The target was bacterial aspartate 1-decarboxylase, represented by the sequence: MLSVFLKAKLHHLTVTAAELNYQGSLTLDPDFMEMVGLRQFEKILVANLENGERFETYAIAGHRGSKVCCLNGATAHKGAVGDRVIVFSFCMLDEAEIESHQPRIAVFGDANAVIRRSPI

The starting design was a 70-residue minibinder: NRVYRWIDEISEEIVRRMKRRRAGLGGDPAELERHDERNLEKFKQLFRRIYERSGEAEVRDFAEGNVAAA

Folding the sequences together gives this model.
């Protein structure tokens, strides 16, 4: 039996752009993605702390080092530049994998500076 | 002050790049103009906040990253 568990979390990212005329997705700095093992085109859940919106989309790698978090297409209706969001991805684990599973989490501060990562 | 003027200028540059990237894709010109104006004000607000909390060096690094991503 497979169960769904948290795999990756980008906690308190600030939205850096909103582009209405583009495919629905979330563009992220690949540095951020790599910190938590998030891959391009991976399905994600996004929670907007400022307006309470929750939505599903997929991740797109942006310009490395830019600290980008861009709401593209229809997701641009779900937030604005300057909003804080939490980005989640999930995985399916077999019973044998549960005990050793550690979700990868990065916590961000102002200007999308990395405050903390776990596991290191 | 010169940092606030620079914030305005770099915010405008980001929006100009976004406009160039979408050129030829269509859409309602009035809706796109309102979207661009909202984005411009939001960029200014974000960069001013970072400047006030973290100083000139932090806002410069962050805002220049936004230009590169646009």
């Amino acid at each position: 039996m497979l169960s769904v568990f948290l795999k990756a979390k980008l906690h308190h990212l600030t939205v850096t752009a909103a582009e209405l005329n583009y495919q629905g997705s979330l563009t992220l700095d690949p540095d951020f993605m790599e910190m938590v093992g998030l891959r391009q085109f991976e399905k994600i859940l996004v929670a907007n702390l400022e307006n309470g919106e929750r939505f599903e989309t997929y991740a797109i790698a942006g310009h490395r080092g830019s600290k980008v978090c861009c709401l593209n297409g229809a997701t641009a209706h779900k937030g604005a530049v300057g909003d804080r969001v939490i980005v989640f991805s999930f995985c399916m684990l077999d019973e044998a994998e549960i005990e050793s599973h550690q979700p990868r989490i990065a916590v961000f501060g102002d200007a999308n500076a990395v405050i903390r990562r776990s596991p290191i | 002050n010169r940092v606030y003027r620079w914030i305005d200028e770099i915010s405008e540059e980001i929006v100009r790049r976004m406009k160039r990237r979408r050129a030829g894709l269509g859409g309602d010109p009035a809706e796109l103009e309102r979207h661009d104006e909202r984005n411009l004000e939001k960029f200014k607000q974000l960069f001013r906040r970072i400047y006030e909390r973290s100083g000139e060096a932090e806002v410069r690094d962050f805002a220049e990253g936004n230009v590169a991503a646009a």

The site comprised the target's strand and loop from Thr14 to Tyr22, flanked by patches around Val81, Lys67 and Asp110. The binder's second helix supplied much of the interface, supported by the first and third. All structures and binding outcomes here were predicted, not measured. Each mutant was compared with the baseline, the best design up to that point.

The leucine 32 to asparagine mutant, modelled with the target, was seemingly a far stronger binder and became the baseline. On the second helix, leucine had grazed target Asn21, and asparagine only brushed it and Leu20. Contacts elsewhere with target Asn21 and Lys67 were lost, leaving the gain unexplained.

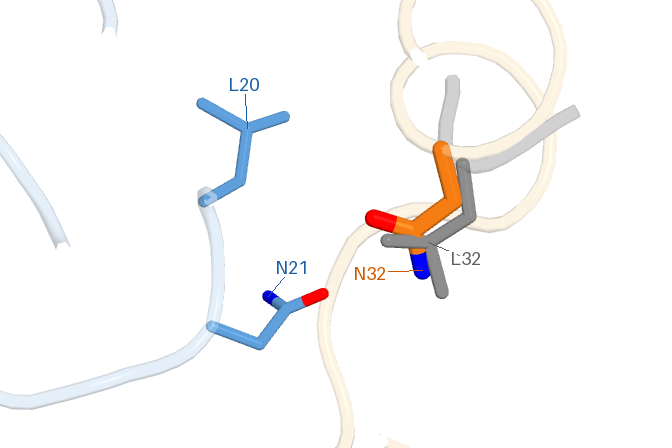
Leucine 32 (old side chain, gray) to asparagine (new, orange), beside target Leu20 and Asn21 (blue). Each close-up shows one of several predicted models, with close polar atoms joined by dashes; the text goes by what most predictions agree on, which may be fewer bonds.

Alanine 69 to threonine was a predicted impairment. This third-helix position exchanged packing against target Val68 for His63, perhaps because a branched side chain could not sit where alanine had.

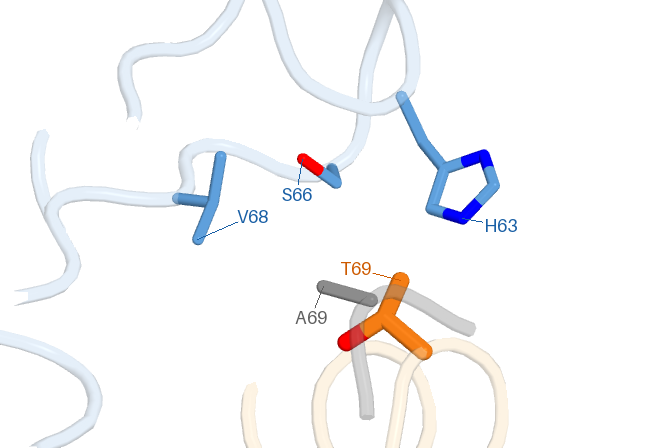
Alanine 69 to threonine, with target His63, Ser66 and Val68.

Once arginine 22 to threonine and alanine 69 to leucine were combined, the binder was expected to bind far more loosely. The original residues had rested against target Asn21 and Val68, respectively. The mutant could not be placed reliably, and neither mutation could be blamed alone.

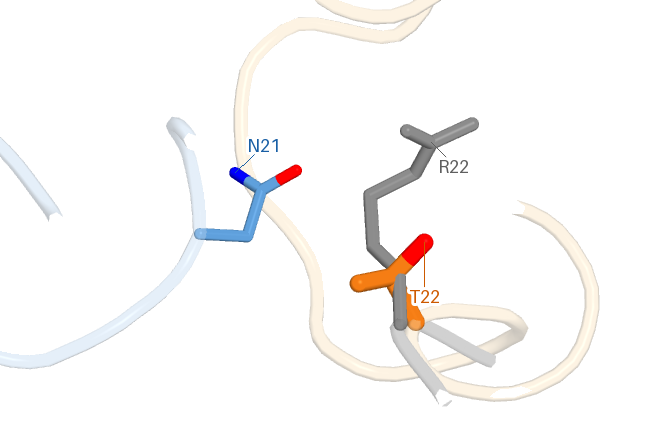
Arginine 22 to threonine, overlaid on the baseline pose near target Asn21.

The leucine 46 to tyrosine mutant was modelled as a much weaker binder. From the second helix, leucine had nestled against target Thr14, Val81 and Gly82. Tyrosine gave no dependable complex, suggesting that its ring was too large for this space.

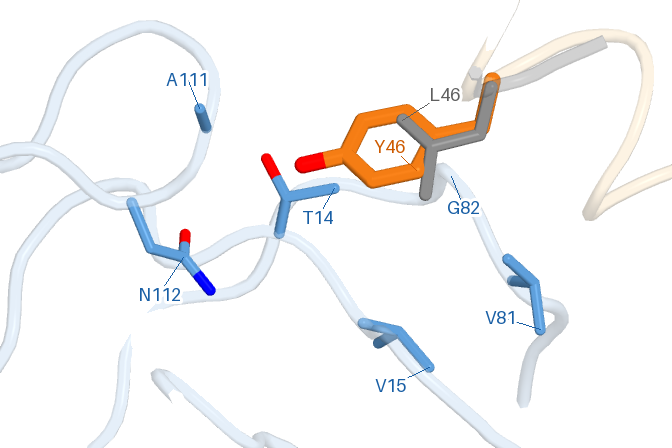
Leucine 46 to tyrosine, with target residues including Thr14, Val81 and Gly82.

Glutamate 31 to alanine with serine 54 to glutamate made little predicted difference, and neither was kept. Binder Ala31 gave up most of the packing on target Leu20. Binder Glu54 pressed against target Asp110, which serine had only skimmed, but brought like charges together. The effects may have been small or may have cancelled.

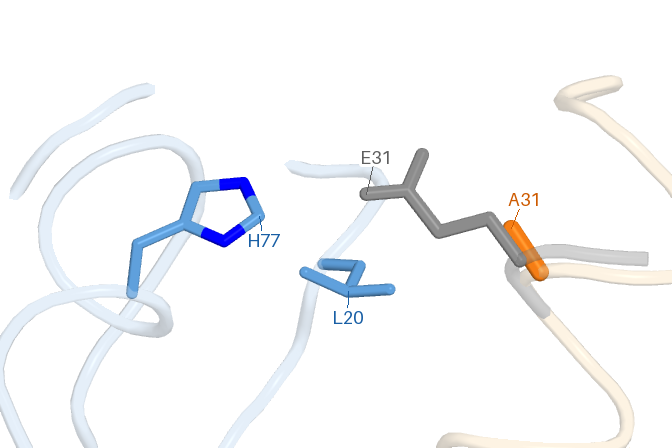
Glutamate 31 to alanine, with target Leu20 and His77.

With glutamate 31 changed to tryptophan, computed binding was far looser. Glutamate had lain against target Leu20, whereas the mutant had no trustworthy placement. Since alanine had apparently been tolerated, excess bulk was a likelier cause than lost charge.

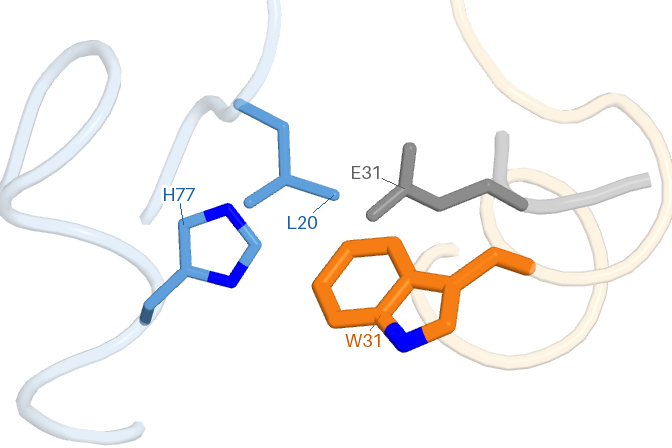
Glutamate 31 to tryptophan, with target Leu20 and His77.

The phenylalanine 43 to leucine mutant appeared a far stronger binder in the model and became the baseline. Phenylalanine had touched target Ala17 and Val81; leucine kept only Val81. Binder Phe62 regained target Lys67, while binder Leu46 lost target Val81. The smaller hydrophobic side chain may have let the helices settle more comfortably.

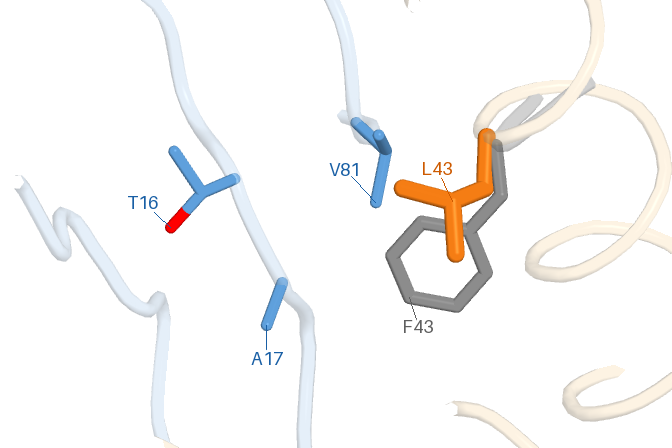
Phenylalanine 43 to leucine, with target Thr16, Ala17 and Val81.

Methionine 18 to glutamine was a large predicted impairment. In the baseline, this first-helix methionine lay against target Ala17, but the mutant yielded no credible complex. A polar amide was presumably a poor partner for alanine's methyl group.

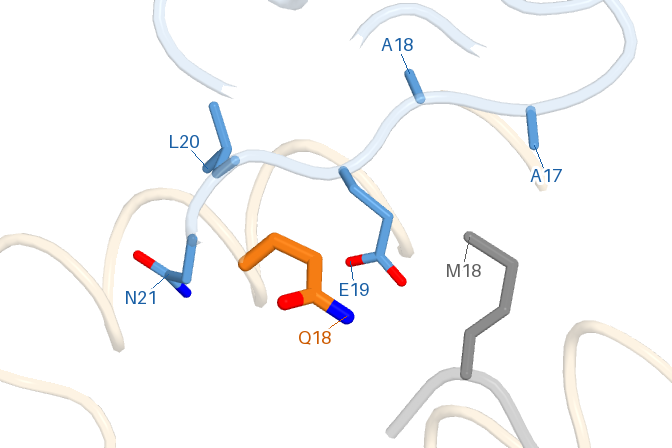
Methionine 18 to glutamine, overlaid on the baseline pose beside target Ala17 through Asn21.

After isoleucine 50 was changed to threonine, the binder was expected to hold more loosely. Packing on target Ala111 dwindled, and other second-helix contacts with target Ala80 and Gly82 disappeared, although binder Asn66 reached target Thr16. Threonine was probably too small and polar to replace isoleucine.

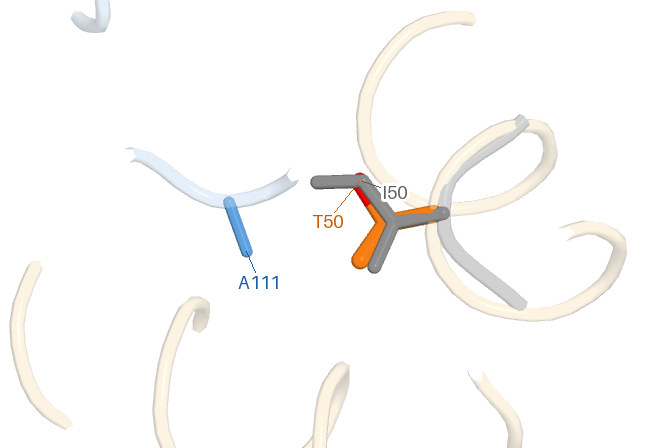
Isoleucine 50 to threonine, with target Ala111.

The arginine 22 to glycine mutant was modelled as a far weaker binder. Packing from this first-helix position against target Asn21 nearly vanished, and binder Arg49 lost its hydrogen bond to the backbone of target Gly82. New contacts with target Val81 and Thr16 did not compensate. Glycine may also have destabilized the helix.

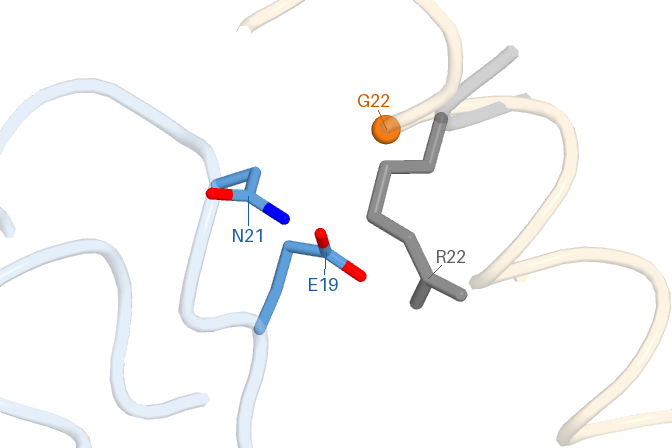
Arginine 22 to glycine, with target Glu19 and Asn21.

Arginine 49 to threonine with phenylalanine 62 to threonine brought a severe predicted loss. The arginine had bonded to target Gly82, and the ring had spanned target Thr16, Lys67 and Ala111. Threonine was probably too short for these roles, but no reliable complex emerged and the two effects could not be separated.

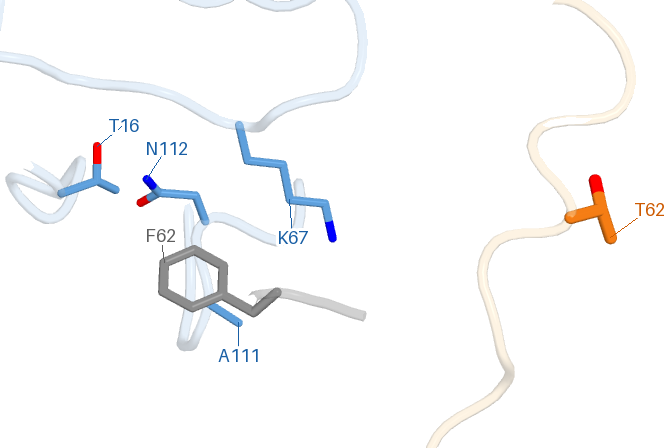
Phenylalanine 62 to threonine, overlaid on the baseline pose near target Thr16, Lys67, Ala111 and Asn112.

Once leucine 46 was changed to glutamine, predicted binding loosened. Packing on target Thr14 and Gly82 gave way to contact with Val81 and a hydrogen bond to the Val15 backbone, while binder Arg49 lost its bond. The new polar interaction apparently did not repay the loss of leucine's hydrophobic fit.

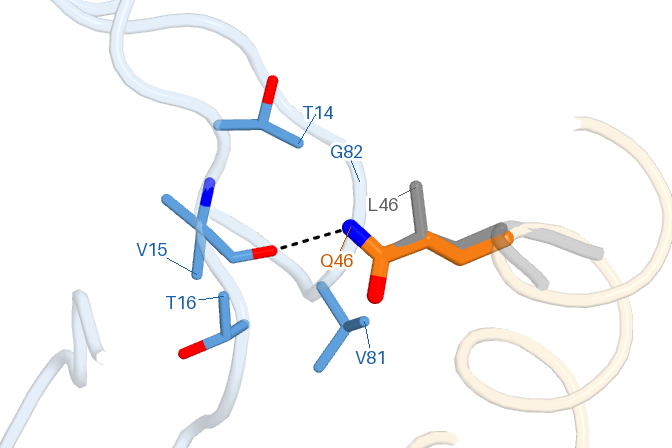
Leucine 46 to glutamine, with target Thr14, Val15, Thr16, Val81 and Gly82.

The glutamate 58 to tyrosine mutant was, as modelled, a weaker binder. Both side chains reached target Ala111 from the third helix, so the ring found no new partner. The bond from binder Arg49 to target Gly82 was again lost, which may have contributed.

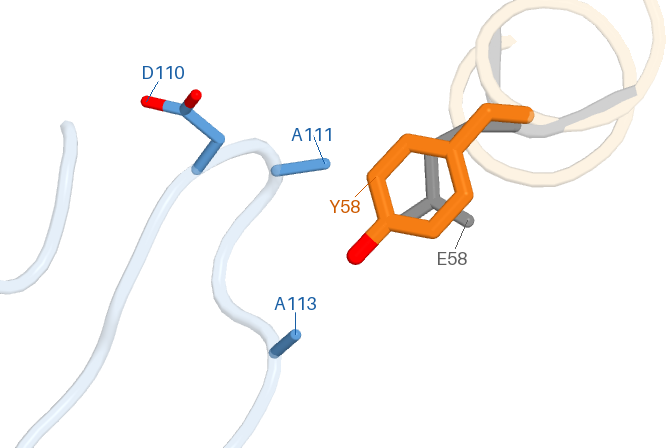
Glutamate 58 to tyrosine, with target Asp110, Ala111 and Ala113.

Arginine 53 to tyrosine with glycine 65 to serine was a large computed impairment. Tyrosine forfeited the salt bridge to target Asp110, serine met target Ser66 more fully than glycine had, and binder Leu25 lost contact with target Asn21. The missing charge pair was a plausible cause, though it was not tested alone.

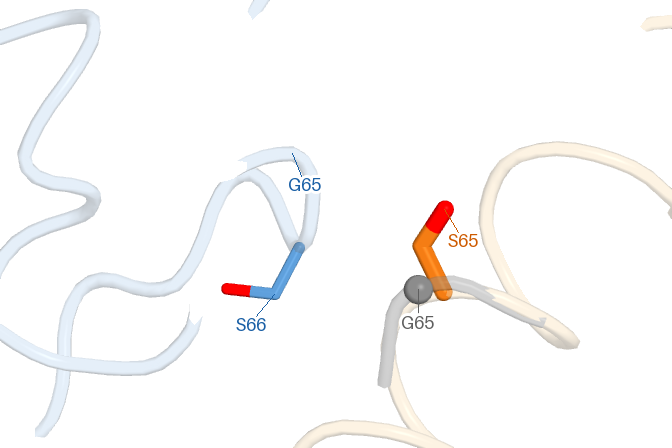
Binder glycine 65 to serine, with target Gly65 and Ser66.

With binder glycine 65 changed to leucine, the design was expected to bind much as before, and the baseline stood. Leucine added packing against target Ser66 and Lys67, but binder Ala69 lost target Val68, possibly an even exchange along the third helix.

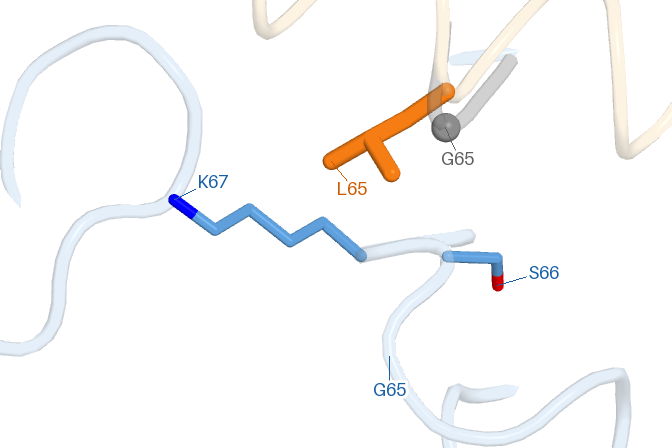
Binder glycine 65 to leucine, with target Gly65, Ser66 and Lys67.

The isoleucine 50 to methionine mutant was modelled as a much weaker binder. Isoleucine had covered target Ala111, whereas the mutant found no convincing placement. Together with the threonine result, this suggested a need for both hydrophobicity and a compact, branched shape.

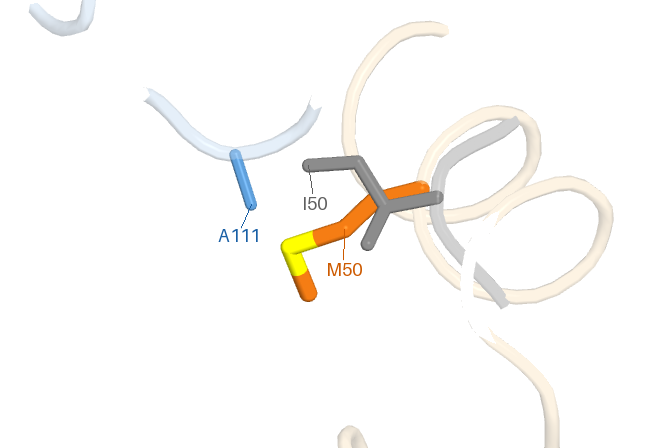
Isoleucine 50 to methionine, overlaid on the baseline pose near target Ala111.

Histidine 35 to glutamine with asparagine 66 to glutamine was a predicted improvement, and both entered the baseline. At binder position 35, the hydrogen bond moved from the backbone of target Ala18 to that of Leu20, with packing against Glu19 and Leu20. Where binder Asn66 had made only glancing contact, Gln66 hydrogen-bonded to target Thr16 and the Ser66 backbone. Glutamine's reach and flexibility may have helped, but neither mutation could be credited separately.

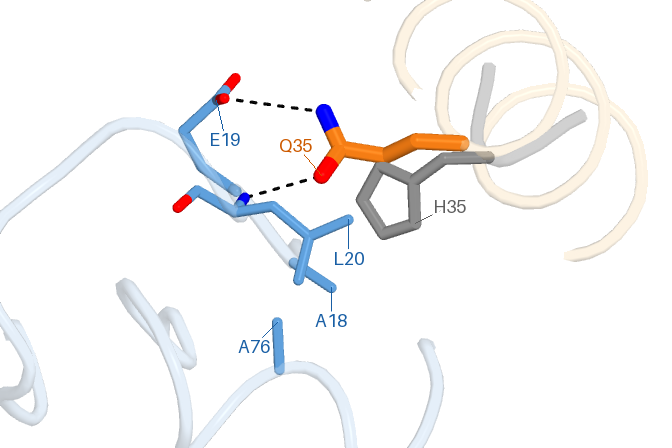
Histidine 35 to glutamine, with target Ala18, Glu19, Leu20 and Ala76.

After arginine 21 was changed to asparagine, computed binding stayed about the same, and the mutation was not kept. The first-helix arginine had leaned on target Tyr22, while asparagine made no lasting contact, suggesting that this packing contributed little.

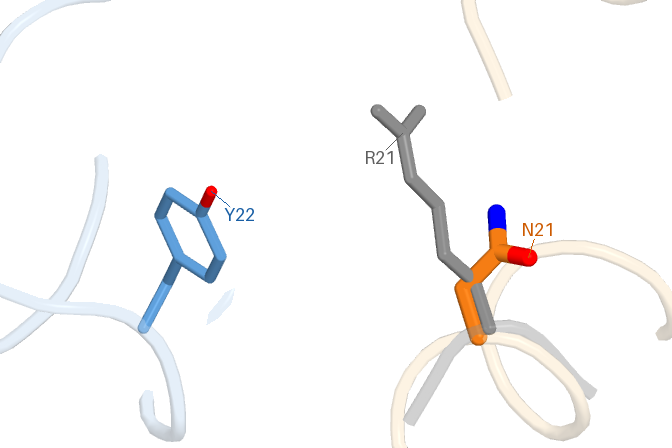
Binder arginine 21 to asparagine, with target Tyr22.

The best design overall combined leucine 32 to asparagine, histidine 35 to glutamine, phenylalanine 43 to leucine and asparagine 66 to glutamine. It gave a confidently modelled interface and was predicted to bind far better than the start. Its sequence was: NRVYRWIDEISEEIVRRMKRRRAGLGGDPAENERQDERNLEKLKQLFRRIYERSGEAEVRDFAEGQVAAA

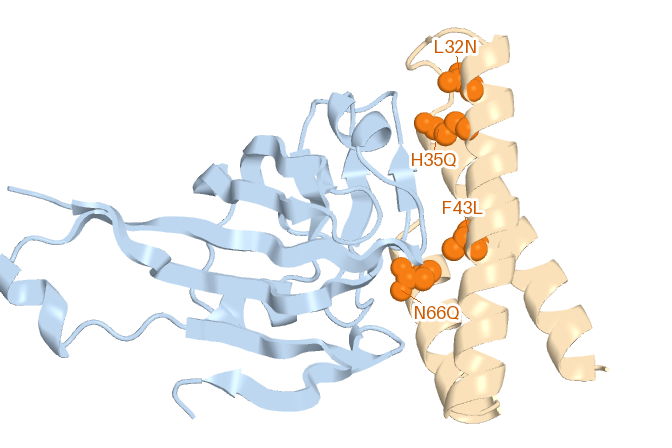
The final complex, with the target pale blue, the binder pale orange and side chains differing from the start as orange spheres.

Against this target, the predictions favored aliphatic side chains of moderate size along the binder's second helix: Leu43 on target Val81, Leu46 among target Thr14, Val81 and Gly82, and Ile50 on target Ala111. Around them, they favored amides, namely binder Asn32, which hydrogen-bonded to target Asn21 in the final model, and the pair Gln35 and Gln66, which reached the target backbone. They also favored keeping binder Met18 and Arg22, the latter ultimately forming a salt bridge with target Glu19. Support for binder Arg53 opposite target Asp110, and for the ring of binder Phe62, came only from double mutants.

The predictions disfavored bulky aromatics at binder positions 31, 43, 46 and 58, polar replacements at 18, 46 and 50, methionine at 50, glycine at 22 and threonine at 69. Binder positions 21 and 65 appeared more forgiving. Overall, a side chain of suitable size and polarity seemed to matter more than an added contact.